# Shaping a minibinder against a Roseicyclus methyltransferase family protein

We start with a 91-residue minibinder, which lays its first strand and first helix against a methyltransferase family protein from Roseicyclus. The structures and binding effects we discuss may be plausible, but all are computed rather than measured.

Here is the target: MEIRVQTSTATQHGRYLPIFIDAKANYASAPARILSFGCSTGVETETLSGVWPDAVIEGVEINDEVRAMAIETYPHRRFFPPSDLAGQYDLVTAMSVLCSWPEKSYGILDYGIFVEACKSIDRCLKPGGLLICYNYTYSPLNVLTDYEALPGNSYGPNYVASRAPDGTNLRAFFSTVYFRKPS

And here is the starting design: MKIYVEVEDPDGSNTIVARVSDKEVNGKPMALVRIGDDLEVLVPLTKAERLIVKVLNASSSPSEMVDDAVSILRNDPSIPKKLYRILKYRR

This is the structural model for those sequences.
Amino acid sequence: MEIRVQTSTATQHGRYLPIFIDAKANYASAPARILSFGCSTGVETETLSGVWPDAVIEGVEINDEVRAMAIETYPHRRFFPPSDLAGQYDLVTAMSVLCSWPEKSYGILDYGIFVEACKSIDRCLKPGGLLICYNYTYSPLNVLTDYEALPGNSYGPNYVASRAPDGTNLRAFFSTVYFRKPS
Amino acid sequence: MKIYVEVEDPDGSNTIVARVSDKEVNGKPMALVRIGDDLEVLVPLTKAERLIVKVLNASSSPSEMVDDAVSILRNDPSIPKKLYRILKYRR
Repeated sequence: MEIRVQTSTATQHGRYLPIFIDAKANYASAPARILSFGCSTGVETETLSGVWPDAVIEGVEINDEVRAMAIETYPHRRFFPPSDLAGQYDLVTAMSVLCSWPEKSYGILDYGIFVEACKSIDRCLKPGGLLICYNYTYSPLNVLTDYEALPGNSYGPNYVASRAPDGTNLRAFFSTVYFRKPS
Repeated sequence: MKIYVEVEDPDGSNTIVARVSDKEVNGKPMALVRIGDDLEVLVPLTKAERLIVKVLNASSSPSEMVDDAVSILRNDPSIPKKLYRILKYRR
């Protein structure tokens, strides 16, 4: 098995590339500024640069050690902790960063954390901008109530846990990954 | 656009209690929203996920989803009355 960087790069590029290609074709032909939200070691920023080669691409990552790896690997890009996020972007991606991580012993994603992440995204996304969100435990429309889920190819599964107050075990599958911020 | 809502039955199987599918009506892209056997409604395609999210937040159980969906459609200004059409409502 190859070192994590090689495996992660190949898997990540192949996994999300169709979503980004379809976004370019249908919803965001030439975003000038793109943010990879929860960018981990920064591999996704390379995929984004392949799809939108003229874009300025930056990343935000809460984990200091992981962010330091991104900075070391991609010294030509800027990576921030969430506290330093202040830019305005035409496109924000949140790929598998608003989901539950059962294998990491965290259980279901805390709703308050999800709310704060969505608010951070909203603050840095320009009016009329595009959010690409894949693999989410709660629909972004729980917080971003004026955004519109755009039609397109189905990308799944996005398994959304119910927030029913009585503990009813409802689960929703959503195929939508494109969300437009109002102008 | 595909949206499904499931409930886990006591035997561990899953039952689909709501579904959204694409429907073109007079050249306009619409969503057909079905909740159980008792509600079918056409909404603009871009409003379908918002409706389902609101129903999921409002309902305490699958049995409340039909009436909650109708209440949301009738009272929520983000889904104007002129943009949706109830095709079936049996409650």

The binder's K2, Y4 and E6 pair backbone to backbone with the target's S175, F173 and R171. On the binder's helix, E49, I52 and V53 gather around target F174, while K47, R50 and N57 make polar contacts. Each trial modifies the parent sequence, meaning the leading design at that moment.

## Trial 1

There is reason to expect that Y to E at position 4, with S to D at 78, makes binding much weaker. No reliable complex emerges. Binder Y4 lies against target F173, while S78 has no lasting contact, so the lost aromatic ring is the likelier cause.

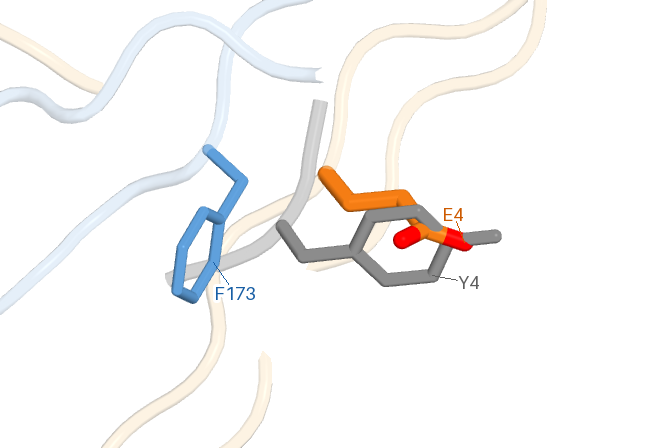
Y to E at position 4 beside target F173, with the old side chain gray, the new one orange and target residues blue. Dashes in these pictures mark polar contacts in a single prediction; the text counts only contacts that most of the models share.

## Trial 2

Our model suggests that M to D at position 1, with R to L at 50, greatly hinders recognition. The binder's placement becomes uncertain. In the parent, M1 touches target T176, and R50 hydrogen bonds to the backbone of target T145 and Y147. Leucine's side chain cannot make those bonds, though either substitution could matter.

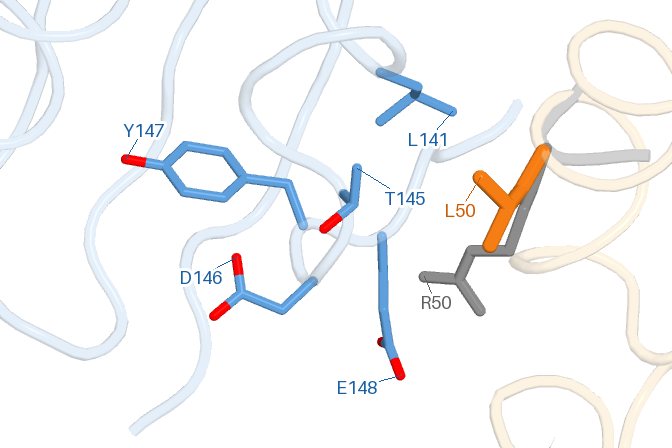
R to L at position 50, near target T145 and Y147.

## Trial 3

With I to L at position 52 and S to N at 60, the binder is expected to bind less tightly. N60 settles against target P165, but L52 loses isoleucine's contact with target F174. Both side chains are hydrophobic, so shape may matter here.

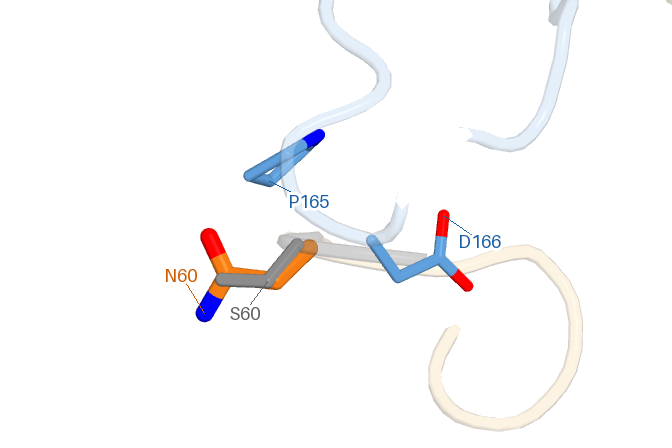
S to N at position 60, with target P165 and D166.

## Trial 4

There is reason to expect that L to Q at position 45, with E to Q at 49, makes binding stronger. Q45 keeps the contact with target P151. Q49 retains the hydrogen bond to target S139, trades the one to T176 for one to Y136, and reaches F179. Binder S60 and S61 also engage target D166.

Why might this help? Position 49 sits among the target's hydrophobic L141, A149 and F174, where a neutral amide is probably easier to bury than a charge. This variant becomes the parent sequence.

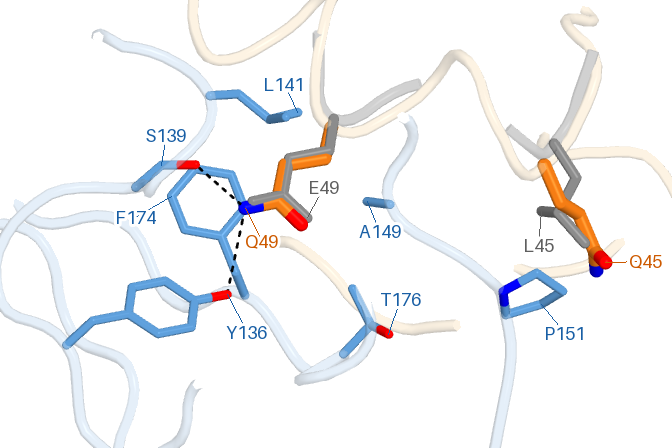
E to Q at position 49 and L to Q at 45, with target Y136, S139, P151 and F174.

## Trial 5

Our model suggests that E to P at position 8, K to L at 47, Q to M at 49 and V to A at 53 together severely hinder recognition. No dependable arrangement appears. The new side chains cannot reproduce the hydrogen bonds to target N169, Y136 and S139 or the salt bridge to E148, and alanine offers F174 less surface. We cannot separate these effects.

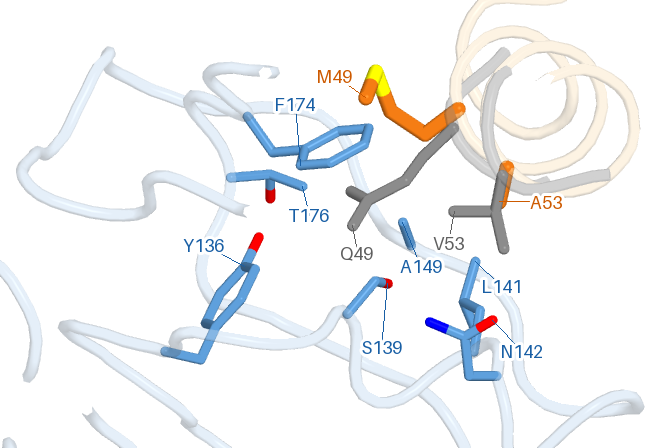
Q to M at position 49 and V to A at 53, overlaid on the parent's pose near target S139, N142 and F174.

## Trial 6

With K to V at position 2, Q to T at 49, S to K at 60 and S to M at 61, the binder is expected to bind far less tightly. Its position is unresolved. Threonine may be too short to reach Q49's partners, and the larger loop residues may crowd target P165 and D166.

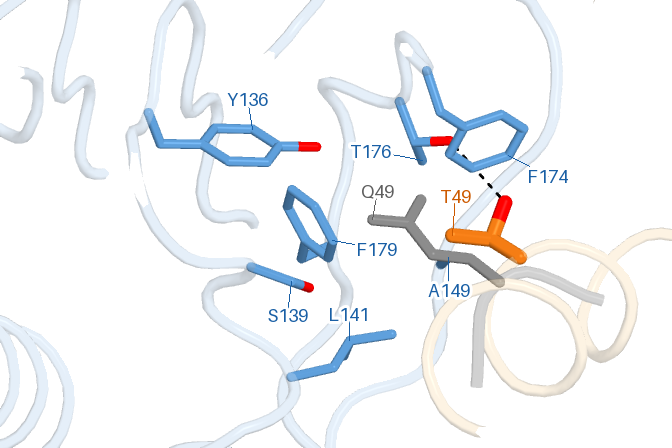
Q to T at position 49, among target Y136, S139 and F174.

## Trial 7

There is reason to expect that R to E at position 19, with Q to E at 49, makes binding weaker. E49 hydrogen bonds to target T176 again and loses Y136 and F179, while the binder's loop releases target D166. Position 19 has no lasting target contact, which points toward the restored charge at 49.

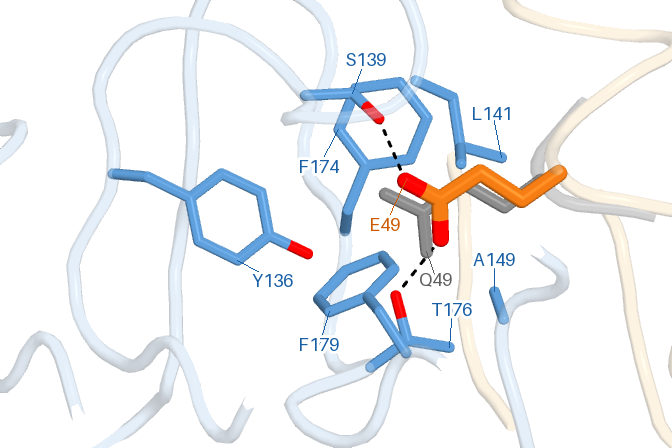
Q to E at position 49, with target Y136, S139 and T176.

## Trial 8

Our model suggests that K to S at position 2, Y to V at 4, T to N at 46 and Q to L at 49 together strongly hinder recognition. No trustworthy complex forms. Valine lacks the ring and hydroxyl that Y4 now offers target F173 and Y159. Leucine matches the hydrophobic neighbors of position 49 but cannot bond to target S139. Either loss may contribute.

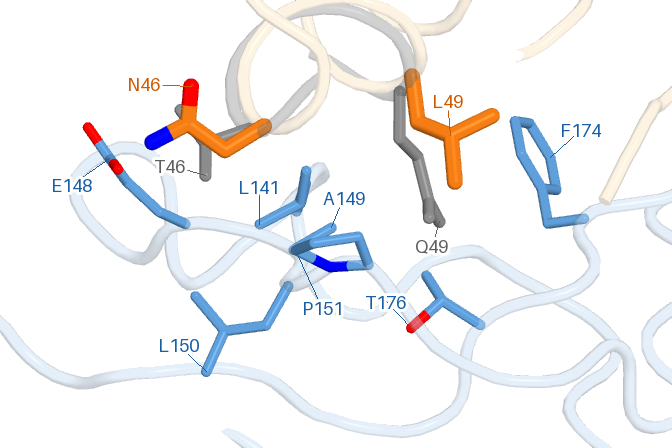
Q to L at position 49 and T to N at 46, overlaid on the parent's pose near target L141, E148 and F174.

## Trial 9

With Q to E at position 49 and K to R at 81, the binder is expected to bind less tightly. Contacts with target Y136, F179 and D166 disappear again. Position 81 makes no lasting contact, so this echo of trial 7 strengthens the inference that glutamine suits 49 better than glutamate.

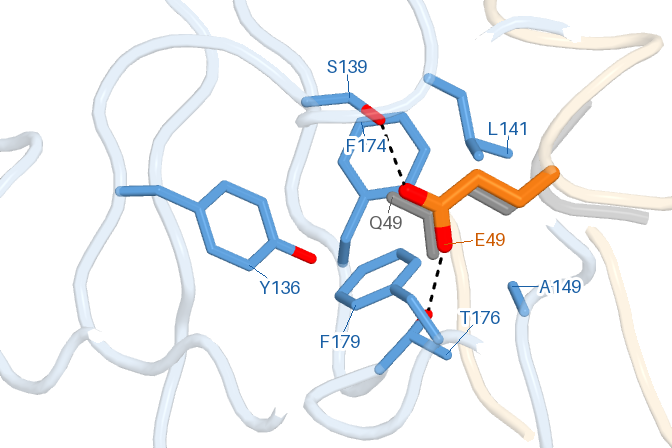
Q to E at position 49, beside target Y136, T176 and F179.

## Trial 10

There is reason to expect that M to Y at position 1, Y to D at 4, V to A at 53 and S to G at 60 together make binding much weaker. The binder has no convincing placement. Shrinking positions 4 and 53 plausibly strips cover from target F173 and F174, while glycine may loosen the loop facing target D166.

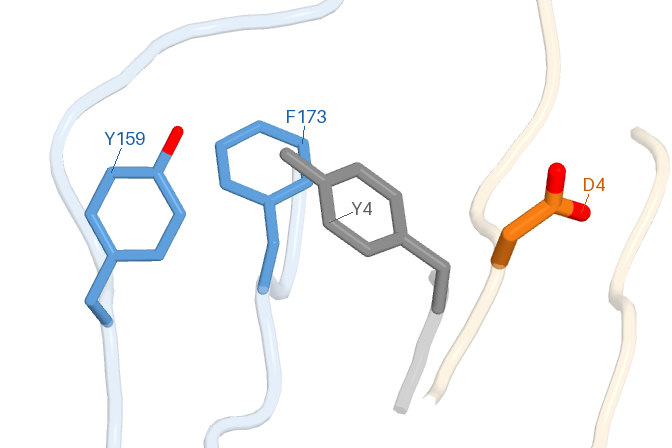
Y to D at position 4, overlaid on the parent's pose beside target Y159 and F173.

## Trial 11

Our model suggests that K to A at position 2, I to L at 3, Y to V at 4 and Q to E at 49 together greatly hinder recognition. The complex is again uncertain. The strand residues normally meet target S175, F174 and F173, so their replacement may compound the cost of a charge at 49.

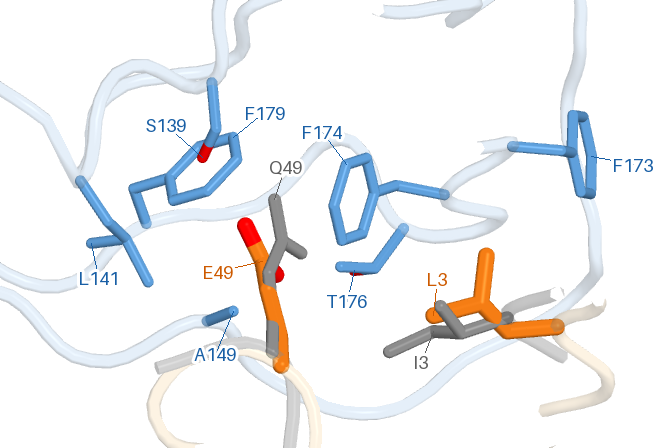
Q to E at position 49 and I to L at 3, overlaid on the parent's pose near target S139, F173 and F174.

## Trial 12

With E to K at position 8, Q to M at 45, Q to E at 49 and N to Y at 57, the binder is expected to bind far less tightly. M45 still touches target P151. However, K8 loses the hydrogen bonds to target N169, E49 those to Y136 and S139, and Y57 the one to N142, leaning on R163 instead. New contacts elsewhere apparently do not compensate.

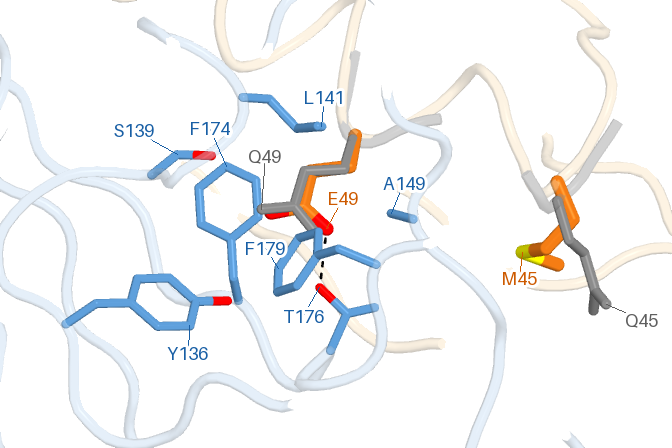
Q to E at position 49 and Q to M at 45, with target Y136, S139 and T176.

## Trial 13

There is reason to expect that V to A at position 20, P to K at 29, M to F at 65 and K to E at 82 together make binding stronger. Of these, only F65, on the second helix, steadily touches the target, meeting L170 where methionine did not. Binder L56 gains a backbone hydrogen bond to target S162, and N57 engages R163, though contacts with T168, Y136 and F179, among others, fade.

An aromatic ring covering leucine is an attractive explanation, but the distant substitutions could also contribute. All four enter the parent sequence.

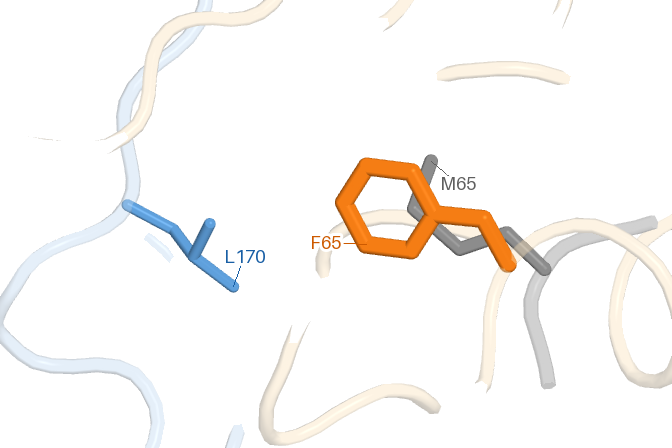
M to F at position 65, beside target L170.

## Trial 14

Our model suggests that Q to E at position 49, with N to Q at 57, strongly hinders recognition. Q57 keeps the hydrogen bond to target N142 but loses R163. The contacts of binder L56 with target S162's region weaken as its hydrogen bond goes, and F65 leaves target L170. The longer amide may fit poorly, adding to the cost of E49.

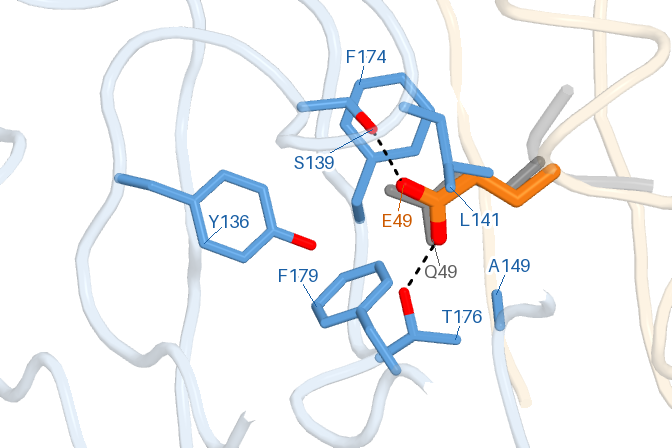
Q to E at position 49, among target S139, F174 and T176.

## Trial 15

With Y to K at position 4, Q to E at 49, R to E at 74 and L to D at 83, the binder is expected to bind far less tightly. K4 preserves backbone pairing with target F173 but loses the side-chain contacts with F173 and Y159, suggesting that pairing alone is insufficient. E49 loses target A149. Positions 74 and 83 have no lasting target contact, but could affect the fold.

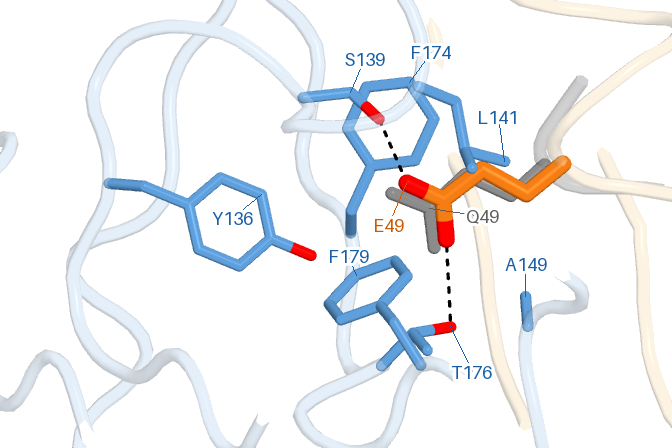
Q to E at position 49, near target L141, A149 and F174.

## Trial 16

There is reason to expect that E to D at position 6, N to S at 14, Q to E at 49 and L to E at 56 together make binding much weaker. No credible arrangement emerges. The shorter D6 may strain the salt bridge to target R171, and E56 puts a charge where leucine covered target L170.

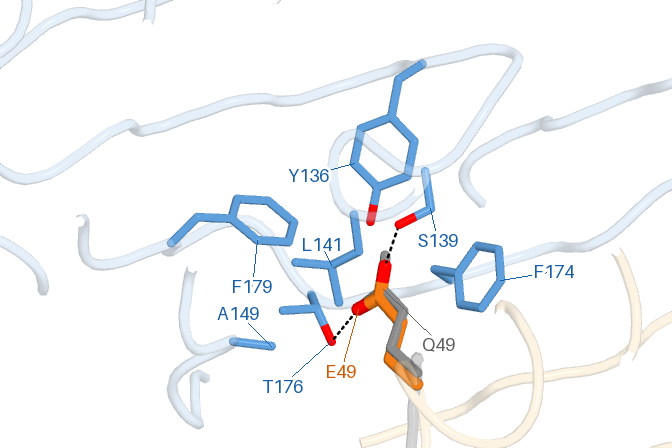
Q to E at position 49, with target S139, L141 and F174.

## Trial 17

Our model suggests that Y to T at position 4, with L to I at 56, severely hinders recognition. T4 keeps only the backbone pairing with target F173. I56 still touches target L170 but loses S162, while binder I52 and N57 release target F174 and R163. Both the missing ring and isoleucine's different branching may contribute.

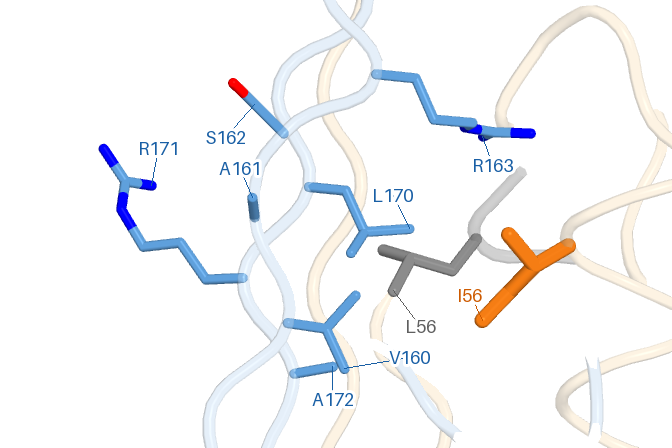
L to I at position 56, with target S162, R163 and L170.

## Trial 18

With T to K at position 46, L to Y at 56, N to M at 57 and P to M at 62, the binder is expected to bind far less tightly. We obtain no reliable placement. Tyrosine may crowd target S162 and L170, M57 cannot reproduce asparagine's hydrogen bonds, and P62's fit against L170 is put at risk.

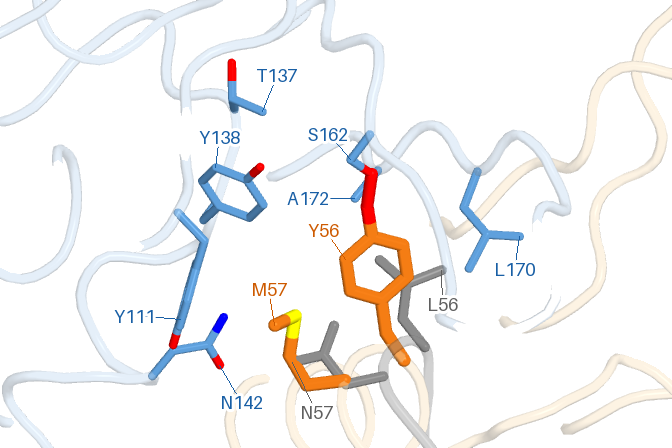
L to Y at position 56 and N to M at 57, near target N142, S162 and L170.

## What the target asks of a binder

The best design comes from trial 13 and carries the substitutions from trial 4. Its modelled interface is confident, and it is predicted to bind far better than the starting design.

Here is its sequence: MKIYVEVEDPDGSNTIVARASDKEVNGKKMALVRIGDDLEVLVPQTKAQRLIVKVLNASSSPSEFVDDAVSILRNDPSIPKELYRILKYRR

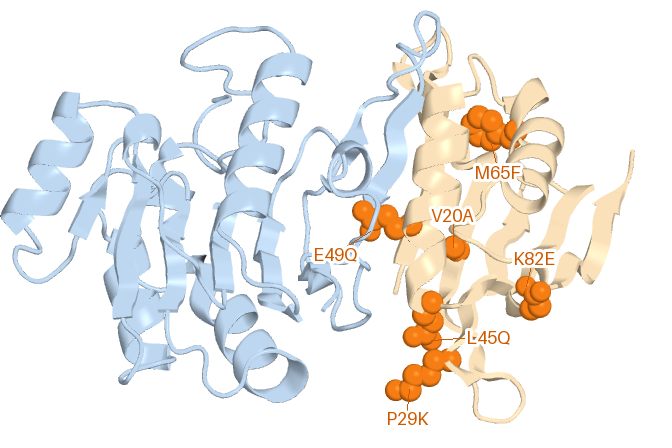
The final complex, with the target pale blue, the binder pale orange and side chains that differ from the start as orange spheres.

The predictions favor a binder strand paired along target N169 to S175, with tyrosine at position 4 against Y159 and F173, and glutamate at 6 bridging to R171. They favor hydrophobic cover for target F174 from binder I3, I52 and V53, and for target L170 from V7, L56, P62 and F65.

Position 49 appears to want a neutral amide that can bond to target S139 among hydrophobic neighbors. Around it, binder K47 pairs with target E148, R50 holds the backbone of T145 and Y147, and N57 links N142 and R163.

Most of these preferences are inferred from combined substitutions. With that caution, the predictions advise against a negative charge at 49, removing the ring at 4, and reshaping 52, 56 or 57, even with closely related side chains.